# Designing an Antibody Against a Sulfurovum Transposase, One Change at a Time

The target is a transposase from Sulfurovum, and the sequence used here may be only one domain of it.

Target sequence: MEKMTLKAYAIKHKMSMFNVVKLVKSGKVKSETVEEEGKNVVYVFEEADLELPAENDEAVNGEEKPAGLLKRVAALENEVALLRKEIKDLKKLL

Starting antibody, heavy chain (HC) and light chain (LC) variable domains: VH: DVQLVESGGGLVQPGGSLRLSCTVSGILLSDSYITWVRQAPGKGLEYIGYILSSGGTNYADSVKGRFTISKDTSKNTVYLQMNSLRAEDTAVYYCARGDNYYLAFDLWGQGTLVTVSS VL: DIQMTQSPSTLSASVGDRVTITCQSSQNVYSDYIVSWYQQKPGKAPKLLIYWGDMLESGVPSRFSGSGSGTEFTLTISSLQPDDFATYYCAGRTEDGRVTFGQGTKLEIK

The two are predicted to dock like this:
Amino acid sequence: MEKMTLKAYAIKHKMSMFNVVKLVKSGKVKSETVEEEGKNVVYVFEEADLELPAENDEAVNGEEKPAGLLKRVAALENEVALLRKEIKDLKKLL
Amino acid sequence: DVQLVESGGGLVQPGGSLRLSCTVSGILLSDSYITWVRQAPGKGLEYIGYILSSGGTNYADSVKGRFTISKDTSKNTVYLQMNSLRAEDTAVYYCARGDNYYLAFDLWGQGTLVTVSS
Amino acid sequence: DIQMTQSPSTLSASVGDRVTITCQSSQNVYSDYIVSWYQQKPGKAPKLLIYWGDMLESGVPSRFSGSGSGTEFTLTISSLQPDDFATYYCAGRTEDGRVTFGQGTKLEIK
């Protein structure tokens, strides 16, 4: 688990502060609030990146999973489109 | 210390024009965005519009087309140009810093009174 | 735009009371907007109390707190002090920076 401030999380994931606060308040990321030097600071926790197997050992039932890759590609394309919109909107607010 | 100071308020007739100034000190206007908020006597707060550090603007529907927000970064000053003024525009006008981290107005000026009356 | 409805419009209370002010919206908080709370005394500019719905601004007494989810947010003063008699406003800020204020709640001494 990696611990970081909300601002650090926003920079790492290229998100607006609005959307980071939304994730925290909706419970989509693990967070902790601590008092430091008379003010409240919110930290978020992130799981380590998933290690992908270099070699596969599937073939248990003989069916392959090309549909899984297409679903992952579609999800990534969706995420890219959302991130592009967020960057455009963030530039207007800066 | 960081301060916002409004000026330029006064008495104006309906249909007239007036320009307000918001002078910012202690921070660079190039790193901030400024929002105008007004308060009619005895009434609540009303959002008017903002100008971003990039120069982009946004306006409330009640003032769109009549009010224009601009800035002069060399003077660290934001302006509110008010045209075609109406009696319902009578209010104290505040400028406030809109902060992208706090997503809130963490700093306010003391306001300037605009009275629109015959 | 989001509608923000505050209640009550006026609240009478005594020093030491626990008071709660409610802000209701037409849309879900943390989905479409982020809430902040302001205190205003007569002849003065508003002062930020609470940001991100429940985060206390630096220098604000800990007797102030914010909470809420869905379409409802509350501001609570756990033990009212003489300095707390003022008018309170909630505000909803959308992602693009537009803001809607509640109509205000005047907190008066009983």
């Amino acid at each position: 688990m990696e611990k970081m401030t909300l601002k650090a999380y926003a920079i790492k994931h290229k998100m607006s502060m609005f959307n980071v606060v939304k994730l925290v308040k909706s419970g989509k990321v693990k967070s902790e609030t601590v008092e430091e030097e008379g003010k409240n600071v919110v930290y978020v926790f992130e799981e380590a990146d998933l290690e992908l197997p270099a070699e596969n050992d599937e073939a248990v039932n003989g069916e392959e999973k090309p549909a899984g890759l297409l679903k992952r590609v579609a999800a990534l394309e969706n995420e890219v489109a959302l991130l592009r919109k967020e960057i455009k909107d963030l530039k207007k607010l800066l | 210390d960081v301060q916002l100071v409004e000026s330029g308020g006064g008495l104006v007739q309906p249909g007239g024009s007036l320009r307000l100034s918001c002078t910012v000190s202690g921070i660079l206007l190039s790193d901030s965005y400024i929002t105008w908020v007004r308060q009619a006597p005895g009434k609540g707060l009303e959002y008017i519009g903002y100008i971003l550090s990039s120069g982009g603007t946004n306006y409330a529907d009640s003032v769109k087309g009549r009010f224009t927000i601009s800035k002069d970064t060399s003077k660290n000053t934001v302006y509110l140009q008010m045209n075609s003024l109406r009696a319902e525009d009578t209010a104290v006008y505040y400028c406030a810093r809109g902060d992208n981290y706090y997503l809130a107005f963490d700093l306010w000026g003391q306001g300037t009174l605009v009275t629109v009356s015959s | 735009d989001i509608q923000m409805t505050q209640s009550p419009s006026t609240l009478s209370a005594s020093v030491g009371d626990r008071v709660t002010i409610t802000c209701q919206s037409s849309q879900n908080v943390y989905s479409d907007y982020i809430v902040s709370w302001y205190q205003q005394k007569p002849g003065k500019a508003p002062k930020l109390l609470i940001y991100w719905g429940d985060m206390l601004e630096s220098g604000v007494p800990s007797r102030f707190s914010g909470s809420g989810s869905g379409t409802e947010f509350t501001l609570t003063i756990s033990s009212l002090q003489p300095d707390d008699f003022a008018t309170y406003y909630c505000a909803g800020r959308t992602e693009d920076g537009r803001v809607t204020f509640g109509q205000g709640t005047k907190l008066e001494i009983k």

Everything below is computed, not measured: a model generated the interfaces, and the effects on binding were predicted by scoring them.

## HC Y101W with LC R93K

The first variant was made on the starting design, which served as the first reference. HC Tyr101, in CDR-H3, packed against target Met17. LC Arg93, in CDR-L3, only grazed target Phe18. The changes put a larger aromatic at 101 and swapped one positive side chain for another at 93.

The interaction made by this variant was predicted to lose a great deal of strength against the reference, which stayed in place. The model could not place either new side chain reliably, so there are no new contacts to compare. Tryptophan is bulkier than tyrosine and lacks its hydroxyl, so it may have suited the spot beside Met17 poorly, but the pair was never separated.

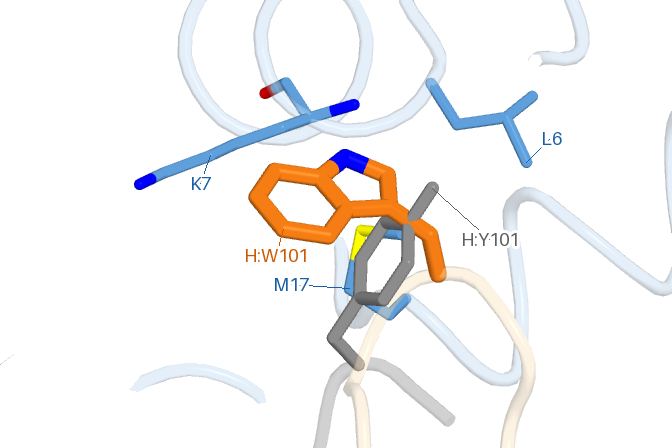
HC Y101W, with the old side chain in gray, the new one in orange, and target residues Leu6, Lys7 and Met17 in blue. In every panel, a dashed line is a polar contact in that particular model; only those that persist from model to model count as bonds in the text.

## HC L52W with LC Y51T and R93W

HC Leu52, in CDR-H2, had no lasting contact with the target. LC Tyr51, a framework residue, lightly touched target Asn40, and LC Arg93 again sat at the edge of Phe18. This variant put tryptophan at both HC 52 and LC 93, and cut LC 51 down to threonine.

Predicted call: a large reduction in binding. The reference did not change. No trustworthy placement came out for any of the three new residues. Threonine lacks tyrosine's aromatic ring, so some contact near Asn40 may have gone, but three changes at once leave the cause open.

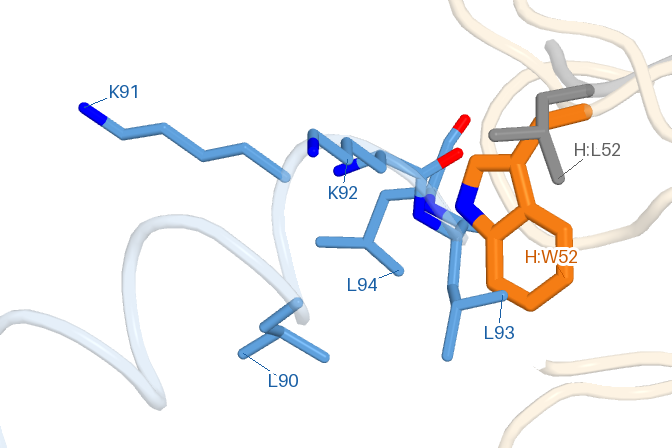
HC L52W, shown with target residues Leu90 to Leu94.

## LC I34P with T94A

LC Ile34, in CDR-L1, packed on target Phe18 and Val21. LC Thr94, in CDR-L3, made slight contact with Phe18. Proline replaced the isoleucine, and alanine replaced the threonine.

One would expect this variant to bind the target far more weakly than the reference, which was kept. Neither replacement had a dependable position in the model. Proline is nonpolar too, but it is compact and rigid, so it probably could not fill the space isoleucine had occupied between Phe18 and Val21.

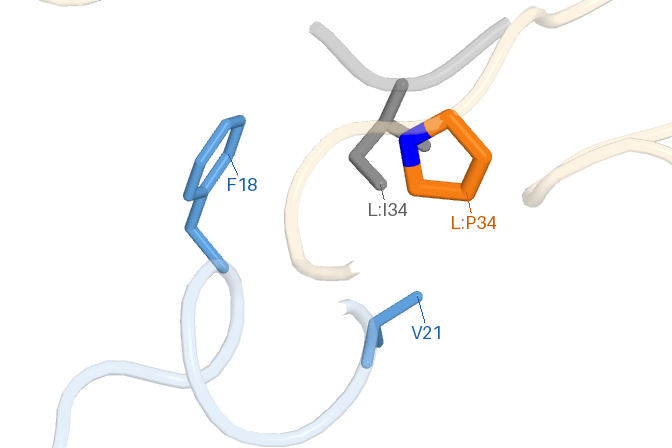
LC I34P, shown with target residues Phe18 and Val21.

## HC L52M with N100Y

HC Leu52 still had no lasting target contact. HC Asn100, in CDR-H3, lightly touched target Met17. Here leucine became methionine, another flexible nonpolar residue, and asparagine became the much larger, aromatic tyrosine.

The interaction made by this variant was predicted to lose strength against the reference, plainly though not drastically. The reference carried on unchanged. The model gave no firm placement for Met52 or Tyr100, and the contacts do not explain the loss.

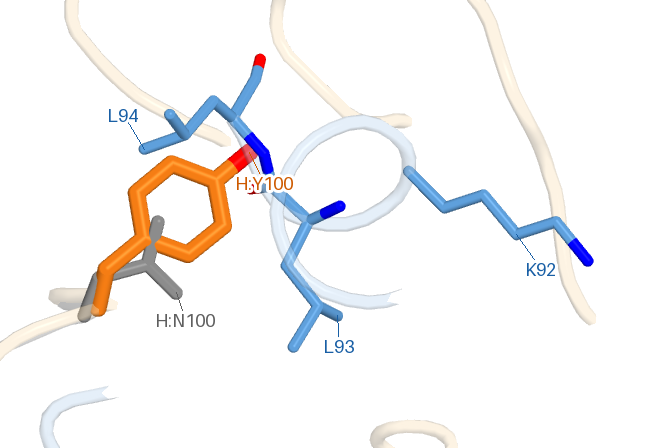
HC N100Y, shown with target residues Lys92, Leu93 and Leu94.

## HC L103G with LC L56I

HC Leu103, in CDR-H3, packed on target Phe18 and Val21, the same pair that LC Ile34 touched. LC Leu56, in CDR-L2, brushed Asn40. The variant removed the side chain at 103 altogether and exchanged leucine for its isomer isoleucine at 56.

Predicted call: binding strongly reduced, so the reference was retained. The new residues could not be positioned with confidence. Glycine has no side chain to offer Phe18 and Val21, and that lost nonpolar contact is the likelier cause, since L56I was a mild swap at a lightly used position.

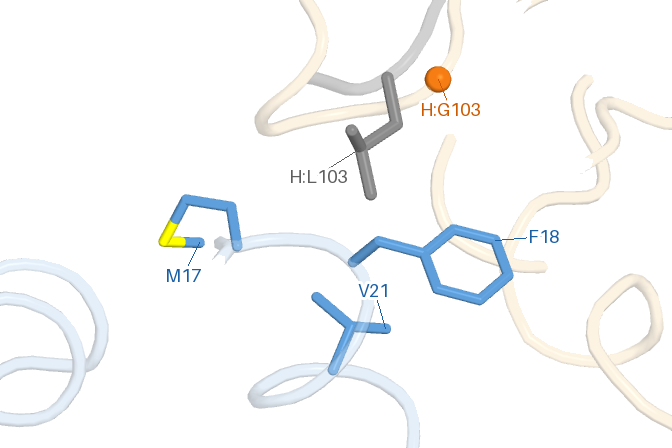
HC L103G, shown with target residues Met17, Phe18 and Val21.

## LC I34F with W52F and E95I

This variant changed three LC contact residues together. Ile34 packed on target Phe18 and Val21. Trp52, in CDR-L2, packed on Leu6, Val21 and Val42. Glu95, in CDR-L3, packed on Phe18 and hydrogen-bonded to Asn19. Phenylalanine went in at 34 and 52, and isoleucine at 95.

One would expect this variant to bind the target much more weakly than the reference, which remained the design to beat. None of the three had a believable placement. Isoleucine at 95 cannot make the side-chain hydrogen bond that glutamate made to Asn19, which may be part of the loss. The other two changes could have contributed as well.

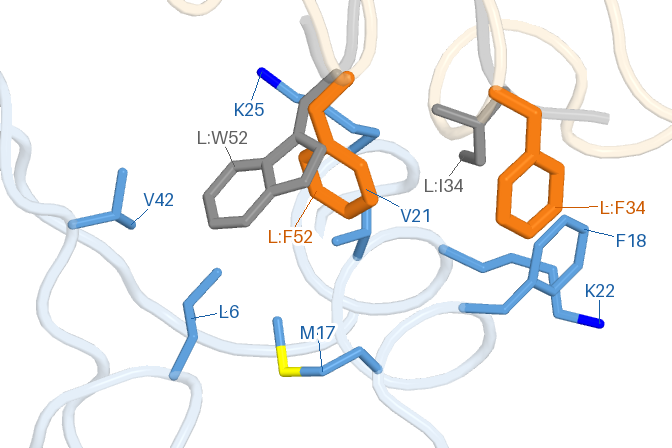
LC I34F and W52F, shown with target residues Leu6, Met17, Phe18, Val21, Lys22, Lys25 and Val42.

## LC Y30D with S31N and R93T

LC Tyr30, in CDR-L1, had no steady contact with the target. Its neighbor Ser31 lightly touched target Phe18 and Lys22, and Arg93 grazed Phe18. The changes brought in a negative charge at 30, a larger polar side chain at 31, and a neutral one at 93.

The interaction made by this variant was predicted to gain strength over the reference, and all three changes were carried forward as the new reference. The pose shifted. Asn31 now made a hydrogen bond to Lys22 through its backbone, Thr93 still only touched Phe18, and Asp30 stayed clear of the target. The site is rich in lysines, so adding a negative charge and removing a positive one may have helped at a distance. No single change can claim the gain.

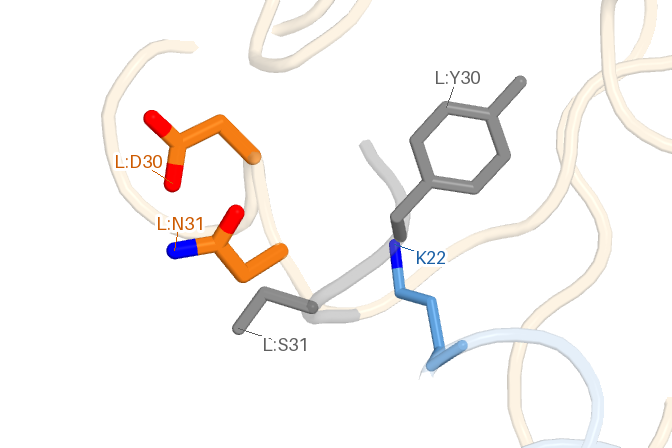
LC S31N and Y30D, shown with target residue Lys22.

## HC L29D with LC Y33V

HC Leu29, in CDR-H1, made no steady contact. LC Tyr33, in CDR-L1, hydrogen-bonded to target Lys22 through its backbone, not its ring. Aspartate replaced the leucine, and valine replaced the tyrosine.

Predicted call: binding enhanced. This variant became the new reference. The pose moved again, yet Val33 kept the backbone hydrogen bond to Lys22, as a backbone contact can when the side chain changes. Asp29 touched nothing, so any help from its charge near the target's lysines would have been indirect.

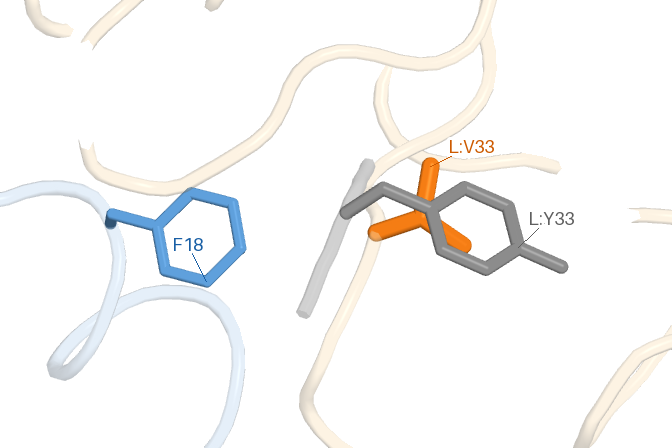
LC Y33V, shown with target residue Phe18.

## HC D31G with LC T94I and E95D

In the updated reference, HC Asp31, in CDR-H1, formed a salt bridge with target Lys7. LC Glu95 hydrogen-bonded to Ser16 and Asn19 and packed on Phe18, while LC Thr94 touched Phe18 lightly. The variant removed the aspartate side chain, made 94 nonpolar, and shortened the acid at 95.

One would expect this variant to bind the target more weakly than the reference, which held its place. Gly31 had no target contact, and Asp95 kept its packing on Phe18 but not its hydrogen bonds. In the shifted pose, LC Asp32 gained a salt bridge with Lys22, while Val33 lost its backbone hydrogen bond to that lysine and Ile34 no longer packed on it. The lost salt bridge and hydrogen bonds probably outweighed the new one.

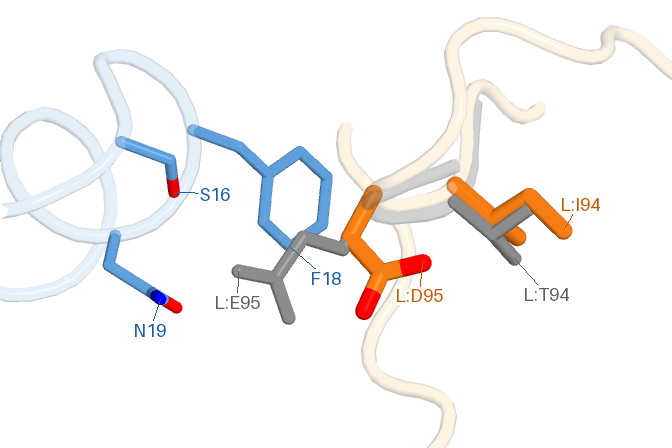
LC E95D and T94I, shown with target residues Ser16, Phe18 and Asn19.

## HC N100R with Y102H

HC Asn100 now packed on target Met17, and its CDR-H3 neighbor Tyr102 made light contact with Lys39. Arginine went in at 100 and histidine at 102.

The interaction made by this variant was predicted to lose strength heavily against the reference, which was left as it was. Arg100 only skimmed Met17, and His102 had no steady contact. A new contact between LC Met55 and target Val42 did not make up for this. Arginine's positive charge was probably unwelcome on a surface already rich in lysine.

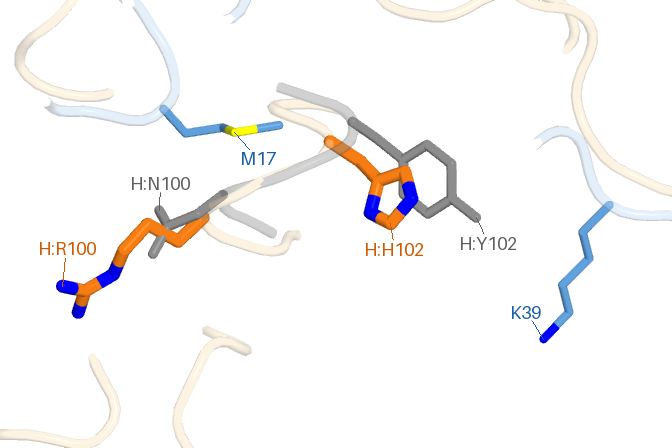
HC N100R and Y102H, shown with target residues Met17 and Lys39.

## HC N100T with LC Y51L and T94A

HC Asn100 packed on target Met17. LC Tyr51 now used its side chain to hydrogen-bond to the backbone of target Asn40, and LC Thr94 grazed Phe18. Threonine, leucine and alanine replaced them.

Predicted call: binding reduced, with the reference unchanged. Thr100 touched Met17 only lightly, Leu51 lost contact with the target, and Ala94 stayed at the edge of Phe18. The pose shifted. HC Tyr102 gained a hydrogen bond to the Asn40 backbone and HC Asp106 a salt bridge with Lys39, but HC Arg97 came close to that same positive lysine and LC Val33 lost its backbone bond to Lys22. Leucine cannot replace tyrosine's side-chain hydrogen bond, which may account for part of the drop.

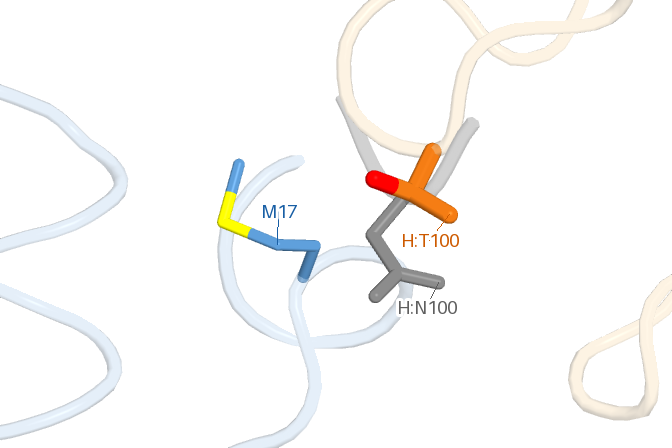
HC N100T, shown with target residue Met17.

## LC D54N with T93L

LC Asp54, in CDR-L2, formed a salt bridge with target Lys25. LC Thr93 lightly touched Phe18. Asparagine removed the charge at 54, and leucine added nonpolar bulk at 93.

One would expect this variant to bind the target about as tightly as the reference, which was kept. Asn54 had no steady contact, while Leu93 packed on Phe18. Ile34 picked up Lys25 but let go of Val21 and Lys22, and Val33 lost its backbone hydrogen bond to Lys22. Leucine's new nonpolar contact may have offset the lost salt bridge.

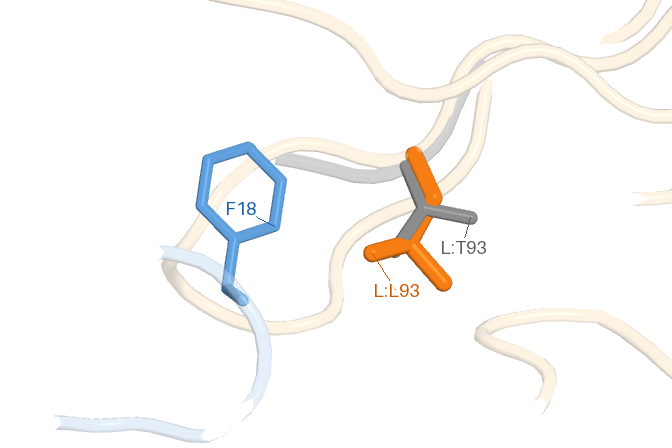
LC T93L, shown with target residue Phe18.

## HC S32Q with LC G53E

Neither HC Ser32, in CDR-H1, nor LC Gly53, in CDR-L2, had steady contact with the target. Glutamine lengthened the first, and glutamate gave the second a negatively charged side chain.

The interaction made by this variant was predicted to gain strength over the reference, and both changes were carried forward as the new reference. Gln32 still made no steady contact. Glu53 just reached target Lys25, and LC Glu95 added packing on Ser16. Opposite charges at 53 and Lys25 offer a plausible reason, though the pair was not tested apart.

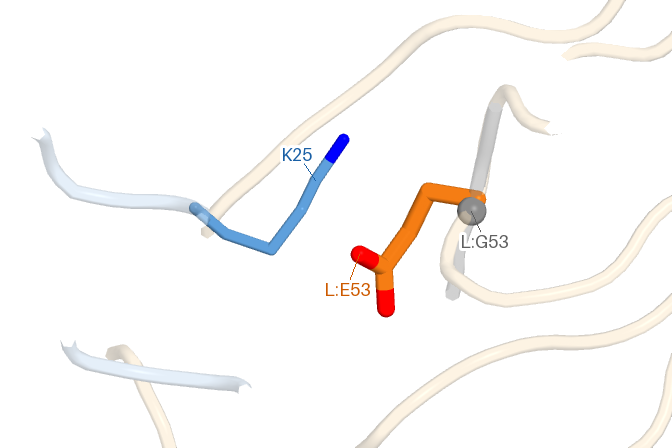
LC G53E, shown with target residue Lys25.

## HC Y101F with LC T94L

In the new reference, HC Tyr101 packed on target Leu6 and Met17, and its side chain hydrogen-bonded to the backbone of Val42. LC Thr94 lightly touched Phe18. Phenylalanine kept the ring at 101 but dropped the hydroxyl, and leucine replaced the threonine.

Predicted call: a large reduction in binding. The reference was not replaced. Phe101 packed on Lys7 and Met17, without Leu6 or the hydrogen bond to Val42. Leu94 touched Phe18 as lightly as before, and LC Met55 gained packing on Thr33. The missing hydroxyl is a likely contributor.

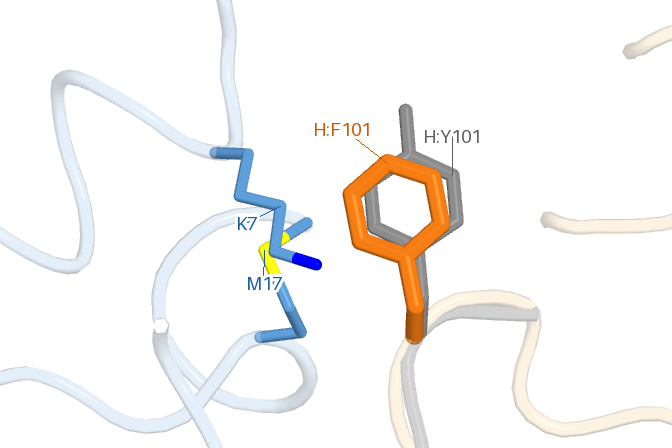
HC Y101F, shown with target residues Lys7 and Met17.

## LC I34E with E95N

LC Ile34 packed on target Phe18, Val21 and Lys22. LC Glu95 hydrogen-bonded to Ser16 and Asn19 and packed on Ser16 and Phe18. The variant put a charged residue at 34 and took the charge away at 95.

One would expect this variant to bind the target far more weakly than the reference, which stayed. The model settled on no credible position for either residue. Glutamate at 34 would have set a charge against nonpolar Phe18 and Val21, a poor match that nearby Lys22 evidently did not rescue.

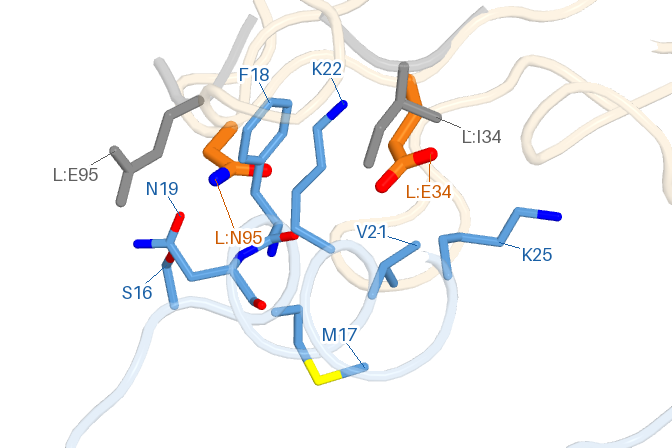
LC I34E and E95N, shown with target residues Ser16, Met17, Phe18, Asn19, Val21, Lys22 and Lys25.

## HC N100Y with L103F

HC Asn100 packed on target Met17, and HC Leu103 packed on Phe18 and Val21. Both became aromatic.

The interaction made by this variant was predicted to keep the strength of the reference, and the reference did not move. Tyr100 only touched Met17, but Phe103 packed on Met17 as well as Phe18 and Val21. In the shifted pose, HC Tyr102 packed on Lys39 and hydrogen-bonded to the Asn40 backbone, and HC Asp106 formed a salt bridge with Lys39. LC Glu95 lost its packing on Ser16. Phenylalanine is large and nonpolar, so it could plausibly stand in for leucine here.

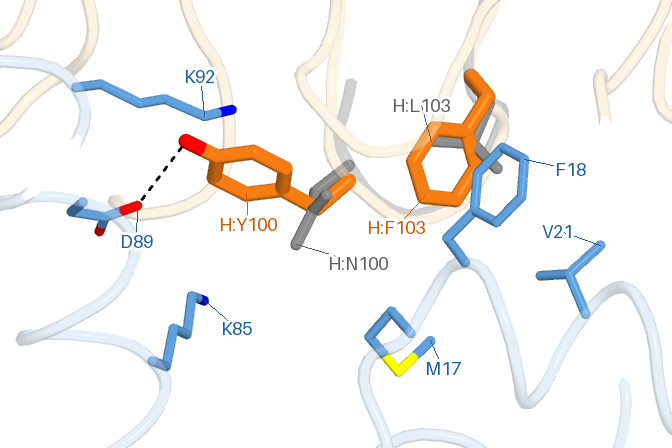
HC L103F and N100Y, shown with target residues Met17, Phe18, Val21, Lys85, Asp89 and Lys92.

## LC I34W with W52I

LC Ile34 packed on target Phe18, Val21 and Lys22. LC Trp52 packed on Leu6, Val21, Lys25 and Val42, with a backbone hydrogen bond to Lys25. The variant placed tryptophan at 34 and isoleucine at 52.

Predicted call: binding greatly reduced, and the reference stood. Neither side chain could be placed with any certainty. Isoleucine offers much less surface than tryptophan at 52, and tryptophan may be too large at 34. Either could have done the damage.

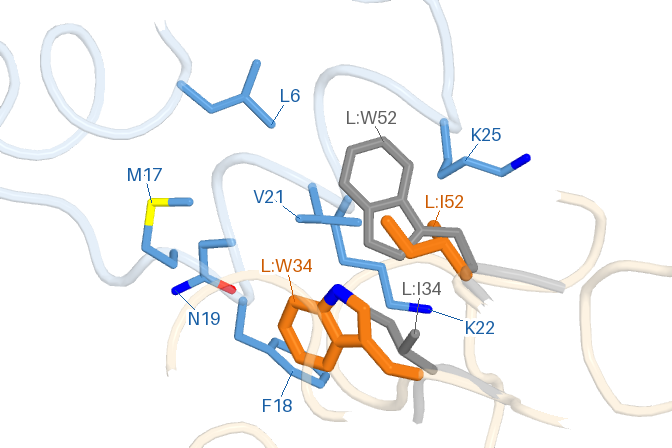
LC I34W and W52I, shown with target residues Leu6, Met17, Phe18, Asn19, Val21, Lys22 and Lys25.

## The final design

The overall best was the variant with HC S32Q and LC G53E, built on the earlier HC L29D and LC Y30D, S31N, Y33V and R93T. It was predicted to bind far better than the starting antibody, with moderate confidence in its modelled interface.

Final design: VH: DVQLVESGGGLVQPGGSLRLSCTVSGILDSDQYITWVRQAPGKGLEYIGYILSSGGTNYADSVKGRFTISKDTSKNTVYLQMNSLRAEDTAVYYCARGDNYYLAFDLWGQGTLVTVSS VL: DIQMTQSPSTLSASVGDRVTITCQSSQNVDNDVIVSWYQQKPGKAPKLLIYWEDMLESGVPSRFSGSGSGTEFTLTISSLQPDDFATYYCAGTTEDGRVTFGQGTKLEIK

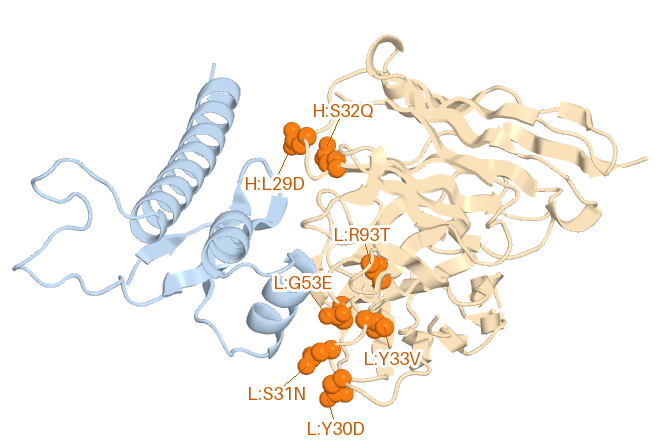
The whole final complex, with the target in pale blue, the binder in pale orange, and the side chains that differ from the start as orange spheres.

## What this target wants from a binder

The predictions favor a nonpolar center facing target Phe18 and Val21. At LC 34, isoleucine was the best residue tried: proline, phenylalanine, glutamate and tryptophan all came with large predicted losses, though always alongside other changes. HC 103 needs a sizeable nonpolar side chain. Phenylalanine was tolerated there, while glycine was not. LC Trp52 spans Leu6, Val21 and Val42 and looks worth keeping, but it was only ever changed together with Ile34.

Around that center, polar groups need the right reach. HC Tyr101 combines packing on Leu6 and Met17 with a hydrogen bond to the Val42 backbone, and neither tryptophan nor phenylalanine replaced it well. LC Glu95 serves Ser16, Asn19 and Phe18, and variants with isoleucine, aspartate or asparagine there all lost ground. LC Tyr51, bonded to the Asn40 backbone, also seems best left alone.

The target's lysines favor negative charge on the binder. HC Asp31 pairs with Lys7, and every predicted gain included a new acidic residue, though never by itself. LC Asp54 pairs with Lys25 but looked replaceable when LC 93 became leucine. Extra positive charge is best avoided near Met17, where arginine at HC 100 accompanied a large loss. The lightly used LC 93 is more forgiving: threonine and leucine both appeared in variants that held or gained predicted strength.